Designing a minibinder against a Clostridium group-specific protein

A phenylalanine on one of the target's strands sits where both helices of a small binder come to rest, in a site that mixes aromatic rings with acidic side chains and lysines. The target is a Clostridium protein annotated as group-specific, possibly just one domain of it, and the binder is 66 residues long.

Target sequence: MKGIIFEGWKIEIDKEKTKNYYSQLYKDVLCECCSDCRNYYYGIRHLPKVFIDFLESLFIVPETPICAYKLDKVADNIFLYDVNYLISGNILEKPDNAENDSENGKKVFKTSTLTDEVEFYFTKELYPSLANLSDHESYFQLQLFCEIPWVIEEPYE

Starting binder: MSSLYEYFGPNPDLPPEVEARVDALEQAAVERLRRRHGITTEKGRQGLRIHVHMLFQAIRRELAAQ

Predicted starting complex, target first:
């Protein structure tokens, strides 16, 4: 297990199990999917380098998320994506701003900020398509909201 | 849009007043993210609902275990 402390999160990652999961995936799957997916595949390289470095520090292969779903246009030529990656390990501590923190009698959900373009959260809730993973209790997800430019030649919808 | 039930199944059992509080917080979280990113379409809002619901299912399971 590799321990990581970042933005108030304390997680531990099973490096070998996480790497093994990604090693079995087809790296170009998004490139060969629809235009939305293809744009994520290429567009992530146009984000600040810290984005790719962050994912790789978690032993993630950035090109193979569980999903990369284009939500909406948020500015000229910029789209918000919701993205999920699988990690083997445990969530040991959450930052206060990420918990059901109660202010004025209300709980407030807050994601963590990686950059101006990217926010994230770790969760034990697995995407439904993964509910049948053997050993599912040993996994958690990285969930991101990413503002990605449209970088491919194809028109967006 | 398809219901969250189709993606995640039924919510964990919580007392009705607790479920109402959690649902209100979930909706507030969706609205906060919508404002933060400037989402203006129903498609975009529905996508946020799905993503945020996944996070809140973890919260519901924790509460139900208490």

All structures and outcomes here are model predictions, so experiments might tell a different story. Each mutant alters the binder and is compared with the parent sequence, the best design up to that point. Residues numbered above 66 belong to the target.

1. Would isoleucine 39 to tryptophan help or hurt the interaction with the target? Result: it is predicted to hurt. In the parent, Ile39 sits in the loop between the helices, against the target's Asp72 and Leu80. The mutant has no reliable docked position, perhaps because the indole ring is too bulky for that space.

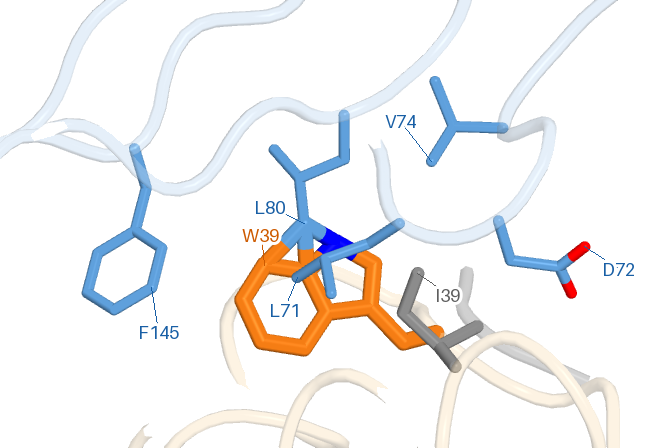
Isoleucine 39 to tryptophan near the target's Asp72 and Leu80, with the old side chain gray, the new one orange and target residues blue. Each close-up shows one of several predicted models, with close polar atoms joined by dashes; the description keeps to bonds found in a majority of the models.

2. Is binding worse or better with histidine 51 to arginine plus methionine 54 to phenylalanine? Result: better, by prediction. On helix 2, His51 hydrogen-bonds to the target's Asp82 and touches Phe145. Arg51 keeps both partners, forms a salt bridge with Asp82, reaches Tyr69, and hydrogen-bonds with Tyr127 and, through backbone, Gln143. Phe54 retains methionine's contacts with Glu125 and Tyr127 while adding Thr123 and Leu126. A long cation and a broad ring both seem suited to this acidic, aromatic patch, though their shares cannot be separated. This mutant becomes the parent sequence.

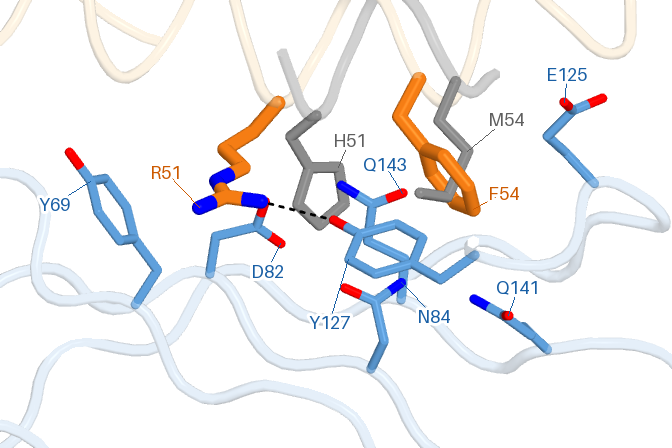
Histidine 51 to arginine and methionine 54 to phenylalanine, with the target's Tyr69, Asp82, Glu125 and Tyr127.

3. Does arginine 36 to lysine, with valine 52 to isoleucine, improve binding? Result: no, predicted binding is worse. Lys36 on helix 1 preserves arginine's salt bridge to the target's Glu119. On helix 2, Ile52 reaches Phe145 where valine had no steady contact, but the binder's Arg51 loses its own contact with that ring. Crowding is a possible cause, though neither mutation is isolated.

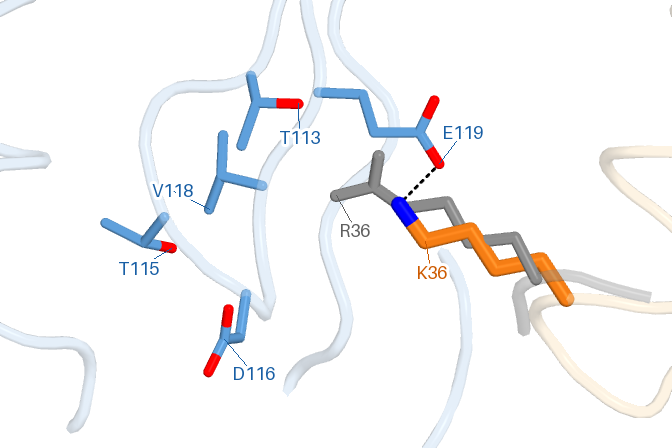
Arginine 36 to lysine beside the target's Asp116 and Glu119.

4. What's the verdict on histidine 37 to arginine with isoleucine 39 to valine? Result: unfavorable, with much weaker predicted binding. His37, at the end of helix 1, hydrogen-bonds to the target's Glu119 and Glu147 and shares Leu80 with Ile39. The model cannot place the mutant with confidence. Arginine may overshoot histidine's partners, or the smaller valine may leave a gap.

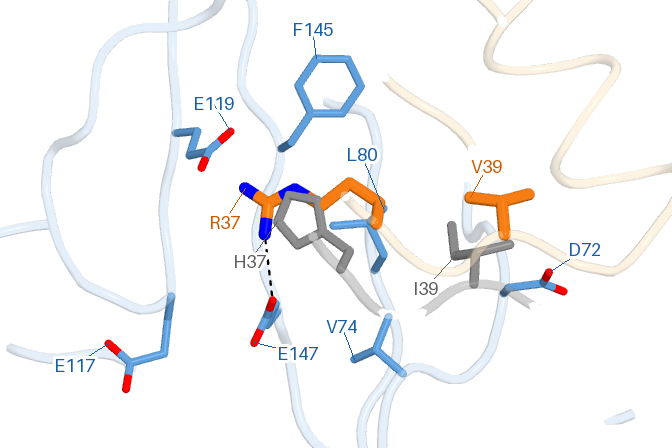
Histidine 37 to arginine and isoleucine 39 to valine, with the target's Leu80, Glu119 and Glu147.

5. Does arginine 32 to histidine help, hurt or make no difference? Result: it hurts badly in the model. From helix 1, Arg32 lies along the target's Val108 and Lys110, hydrogen-bonds to Thr111 and pairs with Glu119. No dependable complex emerges with histidine, which is shorter and mostly uncharged, and probably cannot span those partners.

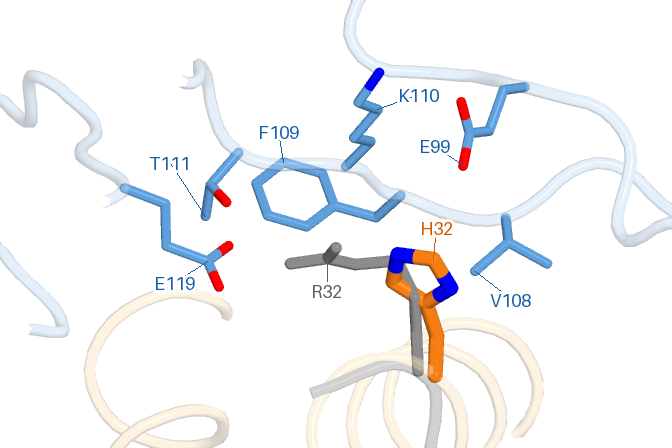
Arginine 32 to histidine, overlaid on the parent's pose, near the target's Val108, Thr111 and Glu119.

6. With alanine 29 to glutamine and glycine 47 to proline, does the binder hold on any differently? Result: yes, it is predicted to lose much of its hold. Ala29 rests on the target's Phe109, while Gly47 only grazes Tyr69 and Leu71. The mutant's placement is uncertain. Glutamine could crowd the phenylalanine, and proline could distort helix 2.

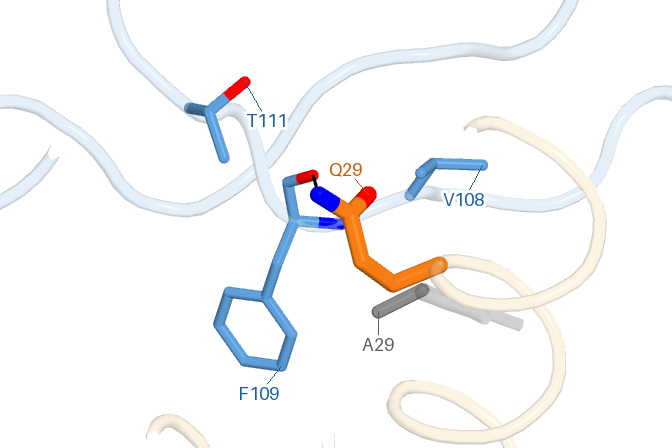
Alanine 29 to glutamine, with the target's Val108, Phe109 and Thr111.

7. Would arginine 32 to alanine plus phenylalanine 54 to histidine help or hurt? Result: the pair is predicted to hurt severely. Alanine cannot make Arg32's salt bridge to the target's Glu119, and histidine offers a smaller, more polar ring to Leu126 and Tyr127. Either could explain why no convincing complex forms.

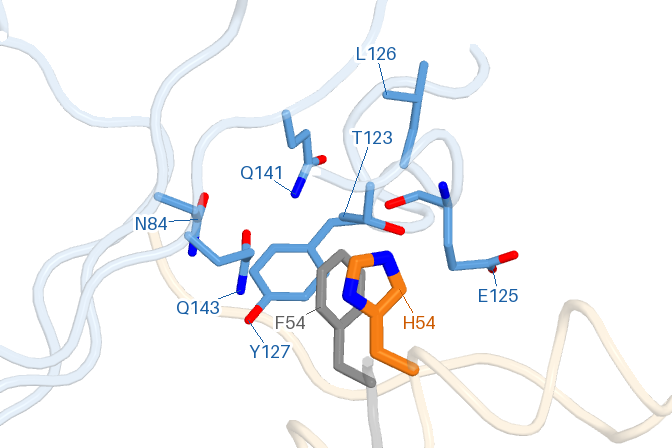
Phenylalanine 54 to histidine among the target's Glu125, Leu126 and Tyr127.

8. Is binding worse or better with threonine 41 to histidine and alanine 58 to histidine? Result: far worse, as modelled. Thr41 in the loop hydrogen-bonds to the target's Asp72, and Ala58 on helix 2 just brushes Thr123 and Glu125. The mutant does not dock reliably. Removing the threonine hydroxyl may loosen the loop, or a ring may not fit at 58.

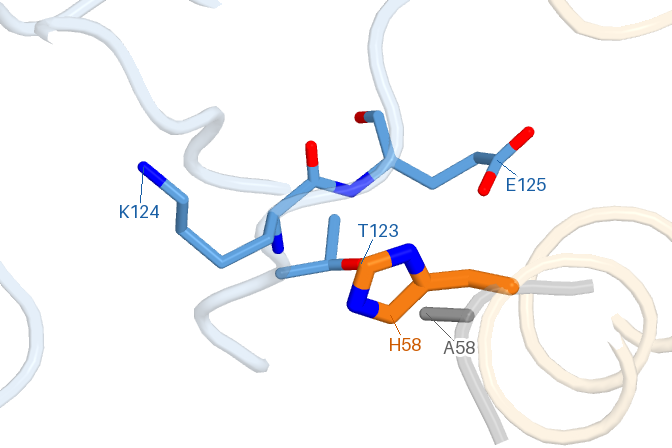
Alanine 58 to histidine, overlaid on the parent's pose, beside the target's Thr123 and Glu125.

9. Does phenylalanine 56 to isoleucine improve binding? Result: no, it makes predicted binding much worse. Phe56 on helix 2 leans on the target's Phe109, and with isoleucine the model finds no trustworthy arrangement. Since both side chains are hydrophobic, the ring's shape or reach probably matters.

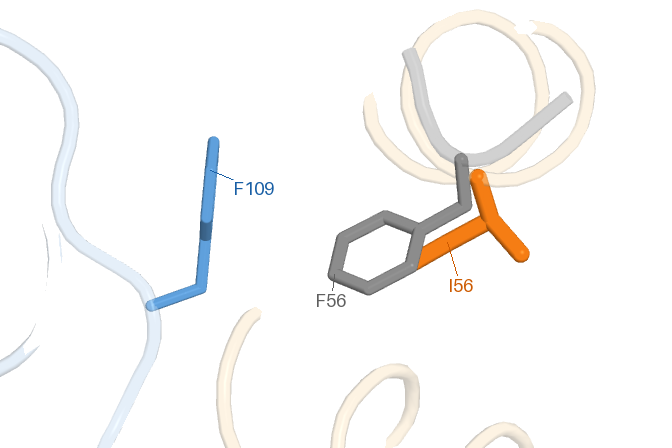
Phenylalanine 56 to isoleucine, overlaid on the parent's pose, next to the target's Phe109.

10. What's the verdict on phenylalanine 56 to glutamine with alanine 58 to glutamate? Result: strongly unfavorable for predicted binding. The ring facing the target's Phe109 is again removed, and an acid replaces the alanine near Glu125. Lost packing, charge repulsion or both could leave the binder without a clear docking position.

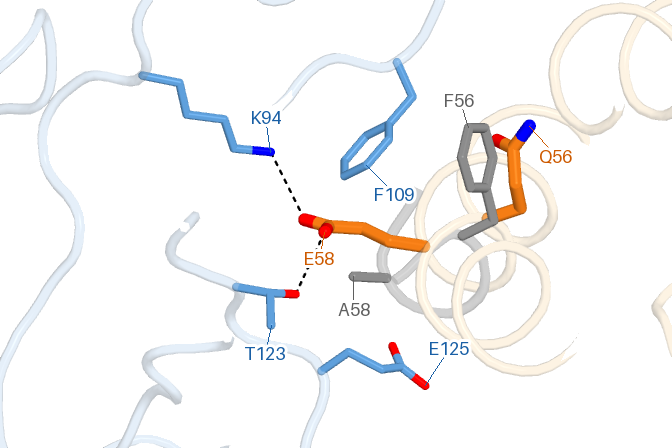
Phenylalanine 56 to glutamine and alanine 58 to glutamate, with the target's Phe109 and Glu125.

11. How does arginine 36 to alanine with arginine 51 to asparagine rate? Result: it hurts greatly, by prediction. These arginines form salt bridges with the target's Glu119 and Asp82, respectively. Both replacements are short and neutral, which plausibly explains why the mutant cannot be placed securely on this acidic surface.

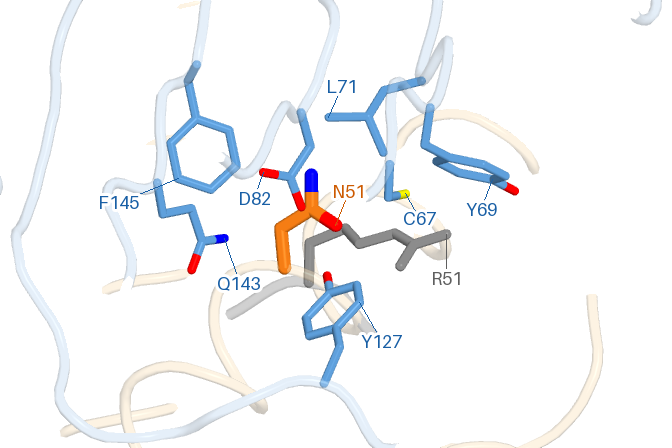
Arginine 51 to asparagine, overlaid on the parent's pose, with the target's Tyr69, Asp82 and Tyr127.

12. If we swap in phenylalanine 8 to tyrosine and arginine 35 to tyrosine, does the hold change? Result: yes, the modelled hold is far weaker. Phe8, in the binder's opening loop, touches the target's Tyr127, while Arg35 on helix 1 has no steady partner. These modest contacts do not explain why the predicted complex becomes unreliable.

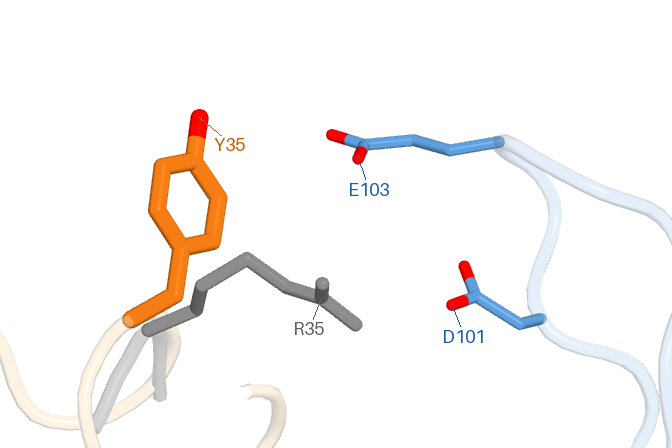
Arginine 35 to tyrosine, overlaid on the parent's pose, near the target's Asp101 and Glu103.

13. Would alanine 58 to leucine plus isoleucine 59 to leucine help or hurt? Result: they are expected to hurt a great deal. Ile59 on helix 2 meets the target's Phe109, and Ala58 skims Thr123 and Glu125. The mutant yields no credible docking. Added bulk at 58 or shifted branching at 59 may spoil a close fit.

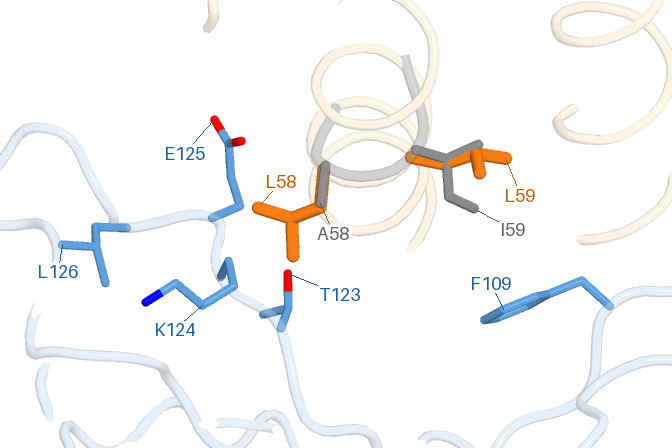
Alanine 58 to leucine and isoleucine 59 to leucine, overlaid on the parent's pose, with the target's Phe109, Thr123 and Glu125.

14. Is binding worse or better with alanine 28 to arginine? Result: better, as computed. Ala28 on helix 1 hardly reaches the target's Val108. Arg28 lies against Lys106 and hydrogen-bonds to the backbone of Lys107, while the binder's Leu25 gains contact with Lys107, Val108 and Phe109. These gains apparently outweigh the like charge on Lys106. This mutant is the new parent sequence.

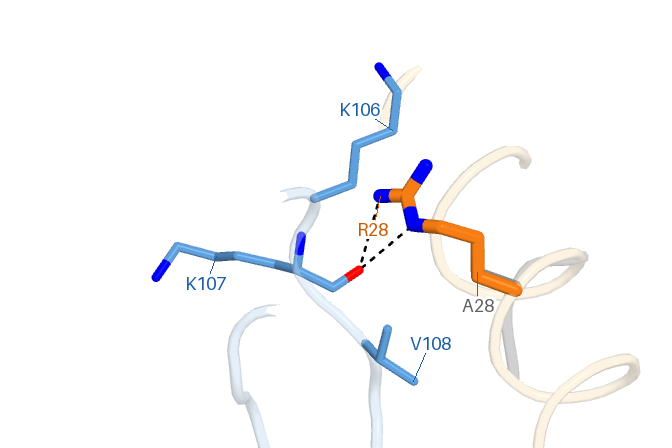
Alanine 28 to arginine along the target's Lys106, Lys107 and Val108.

15. Does leucine 33 to glutamine, with phenylalanine 54 to histidine, improve binding? Result: no, predicted binding is far worse. Leu33 on helix 1 covers the target's Glu119 and Phe145, and Phe54 covers Glu125, Leu126 and Tyr127. Making both more polar may weaken that packing, and the binder's position becomes doubtful.

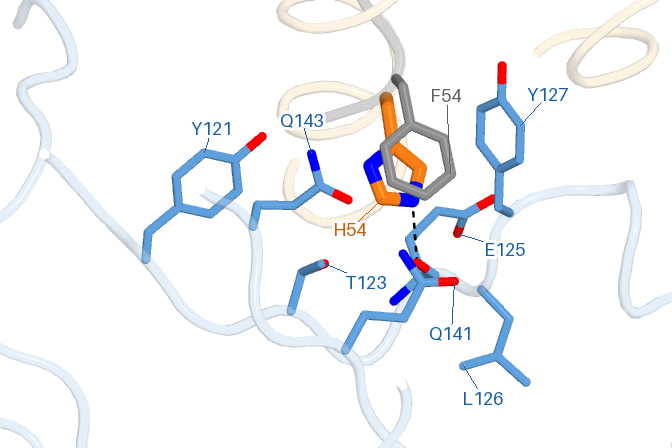
Phenylalanine 54 to histidine, with the target's Glu125, Leu126 and Tyr127.

16. What's the verdict on leucine 33 to lysine with isoleucine 39 to arginine? Result: unfavorable, with a large predicted loss. The model settles on no clear complex. Although the target's Glu119 and Asp72 are nearby, the new charges replace hydrophobic contacts with Phe145 and Leu80, probably a poor trade.

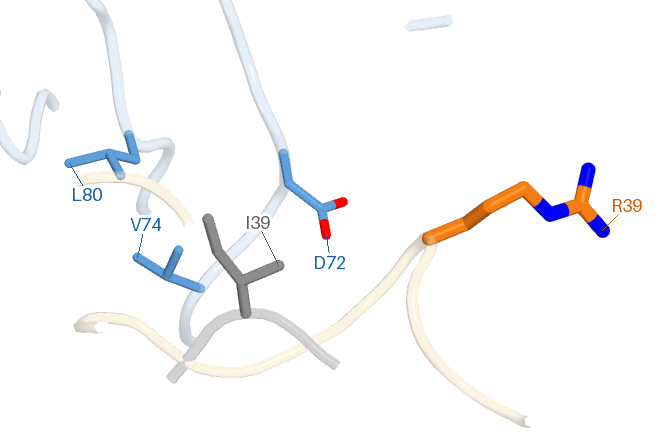
Isoleucine 39 to arginine, overlaid on the parent's pose, near the target's Asp72, Val74 and Leu80.

17. Does alanine 58 to serine help, hurt or make no difference? Result: it is about neutral in the model. Serine turns a glancing contact into a hydrogen bond with the target's Thr123, and the binder's Arg61 gains packing against Glu125. The bond may merely replace one to water. The parent keeps its alanine.

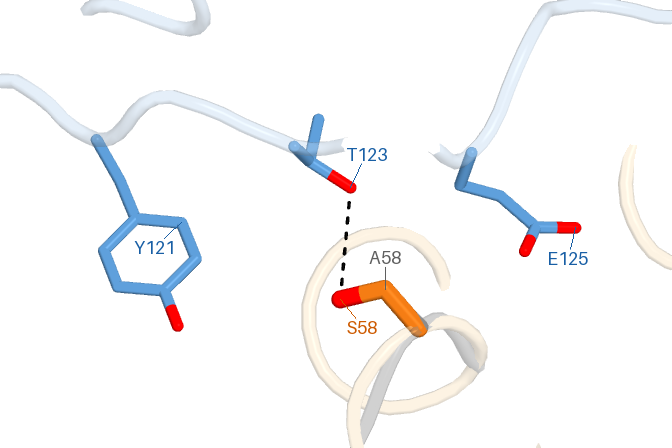
Alanine 58 to serine beside the target's Tyr121, Thr123 and Glu125.

18. With arginine 32 to lysine and leucine 55 to methionine, does the binder hold on any differently? Result: yes, its predicted hold weakens. Lys32 still touches the target's Val108 and the Phe109 backbone, but gives up Lys110, Thr111 and Glu119 and pairs with Glu99 instead. On helix 2, Met55 keeps Phe109, Tyr121 and Gln143, trading Thr123 for Phe145. Losing arginine's network is a plausible cause, though the mutations come together.

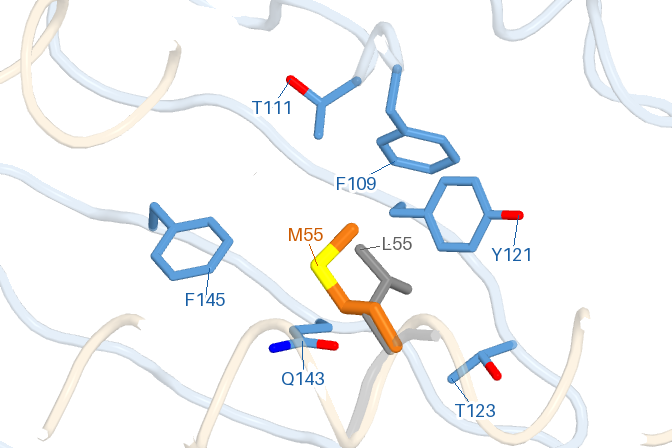
Leucine 55 to methionine among the target's Phe109, Tyr121, Gln143 and Phe145.

19. Would arginine 36 to lysine plus leucine 55 to methionine help or hurt? Result: they are predicted to help. Lys36 maintains the salt bridge with the target's Glu119. Met55 keeps Phe109 and Tyr121 and exchanges Thr123 and Gln143 for Thr111 and Phe145, its flexible chain perhaps fitting well between the rings. The binder's Thr40 and Thr41 also gain backbone hydrogen bonds to Asp72. Each mutation appeared earlier in a losing pair, which casts suspicion on Ile52 and Lys32, but neither can claim this gain alone. Both are kept.

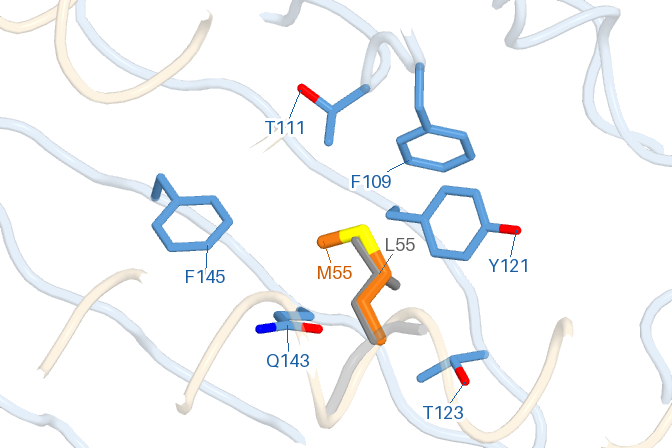
Leucine 55 to methionine, with the target's Phe109, Thr111, Tyr121 and Phe145.

That mutant is the best design overall. It carries Arg28, Lys36, Arg51, Phe54 and Met55, has a confidently modelled interface, and is predicted to bind far better than the starting binder.

Final binder: MSSLYEYFGPNPDLPPEVEARVDALEQRAVERLRRKHGITTEKGRQGLRIRVHFMFQAIRRELAAQ

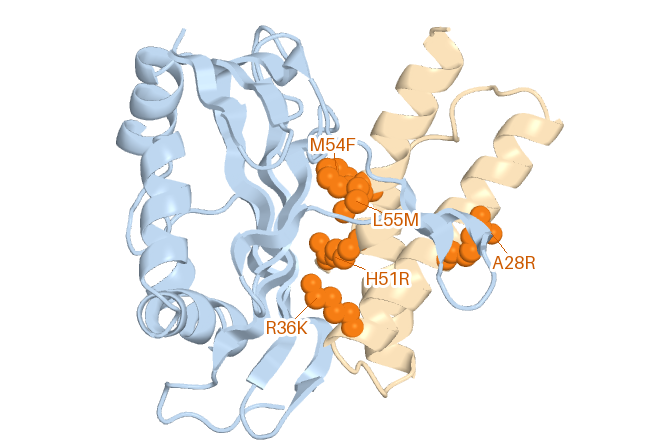
The final complex, with the target pale blue, the binder pale orange and side chains that differ from the start as orange spheres.

What does this target want from a binder? The predictions favor close hydrophobic packing around its Phe109 and Phe145, supplied by the binder's Ala29, Leu33, Met55, Ile59 and especially the aromatic Phe56, with Phe54 against the target's Leu126 and Tyr127. Around that core they favor long cations: arginine at 32 and lysine or arginine at 36 for the target's Glu119, arginine at 51 for Asp82, and arginine at 28 for the Lys107 backbone. The binder's His37, Ile39 and Thr41 hold the far edge at the target's Glu147, Leu80 and Asp72.

The clearest things to avoid, by prediction, are histidine at 32, isoleucine at 56 and tryptophan at 39. On the weaker evidence of paired mutations, the predictions also favor keeping positions 29 and 58 small and positions 33 and 54 nonpolar.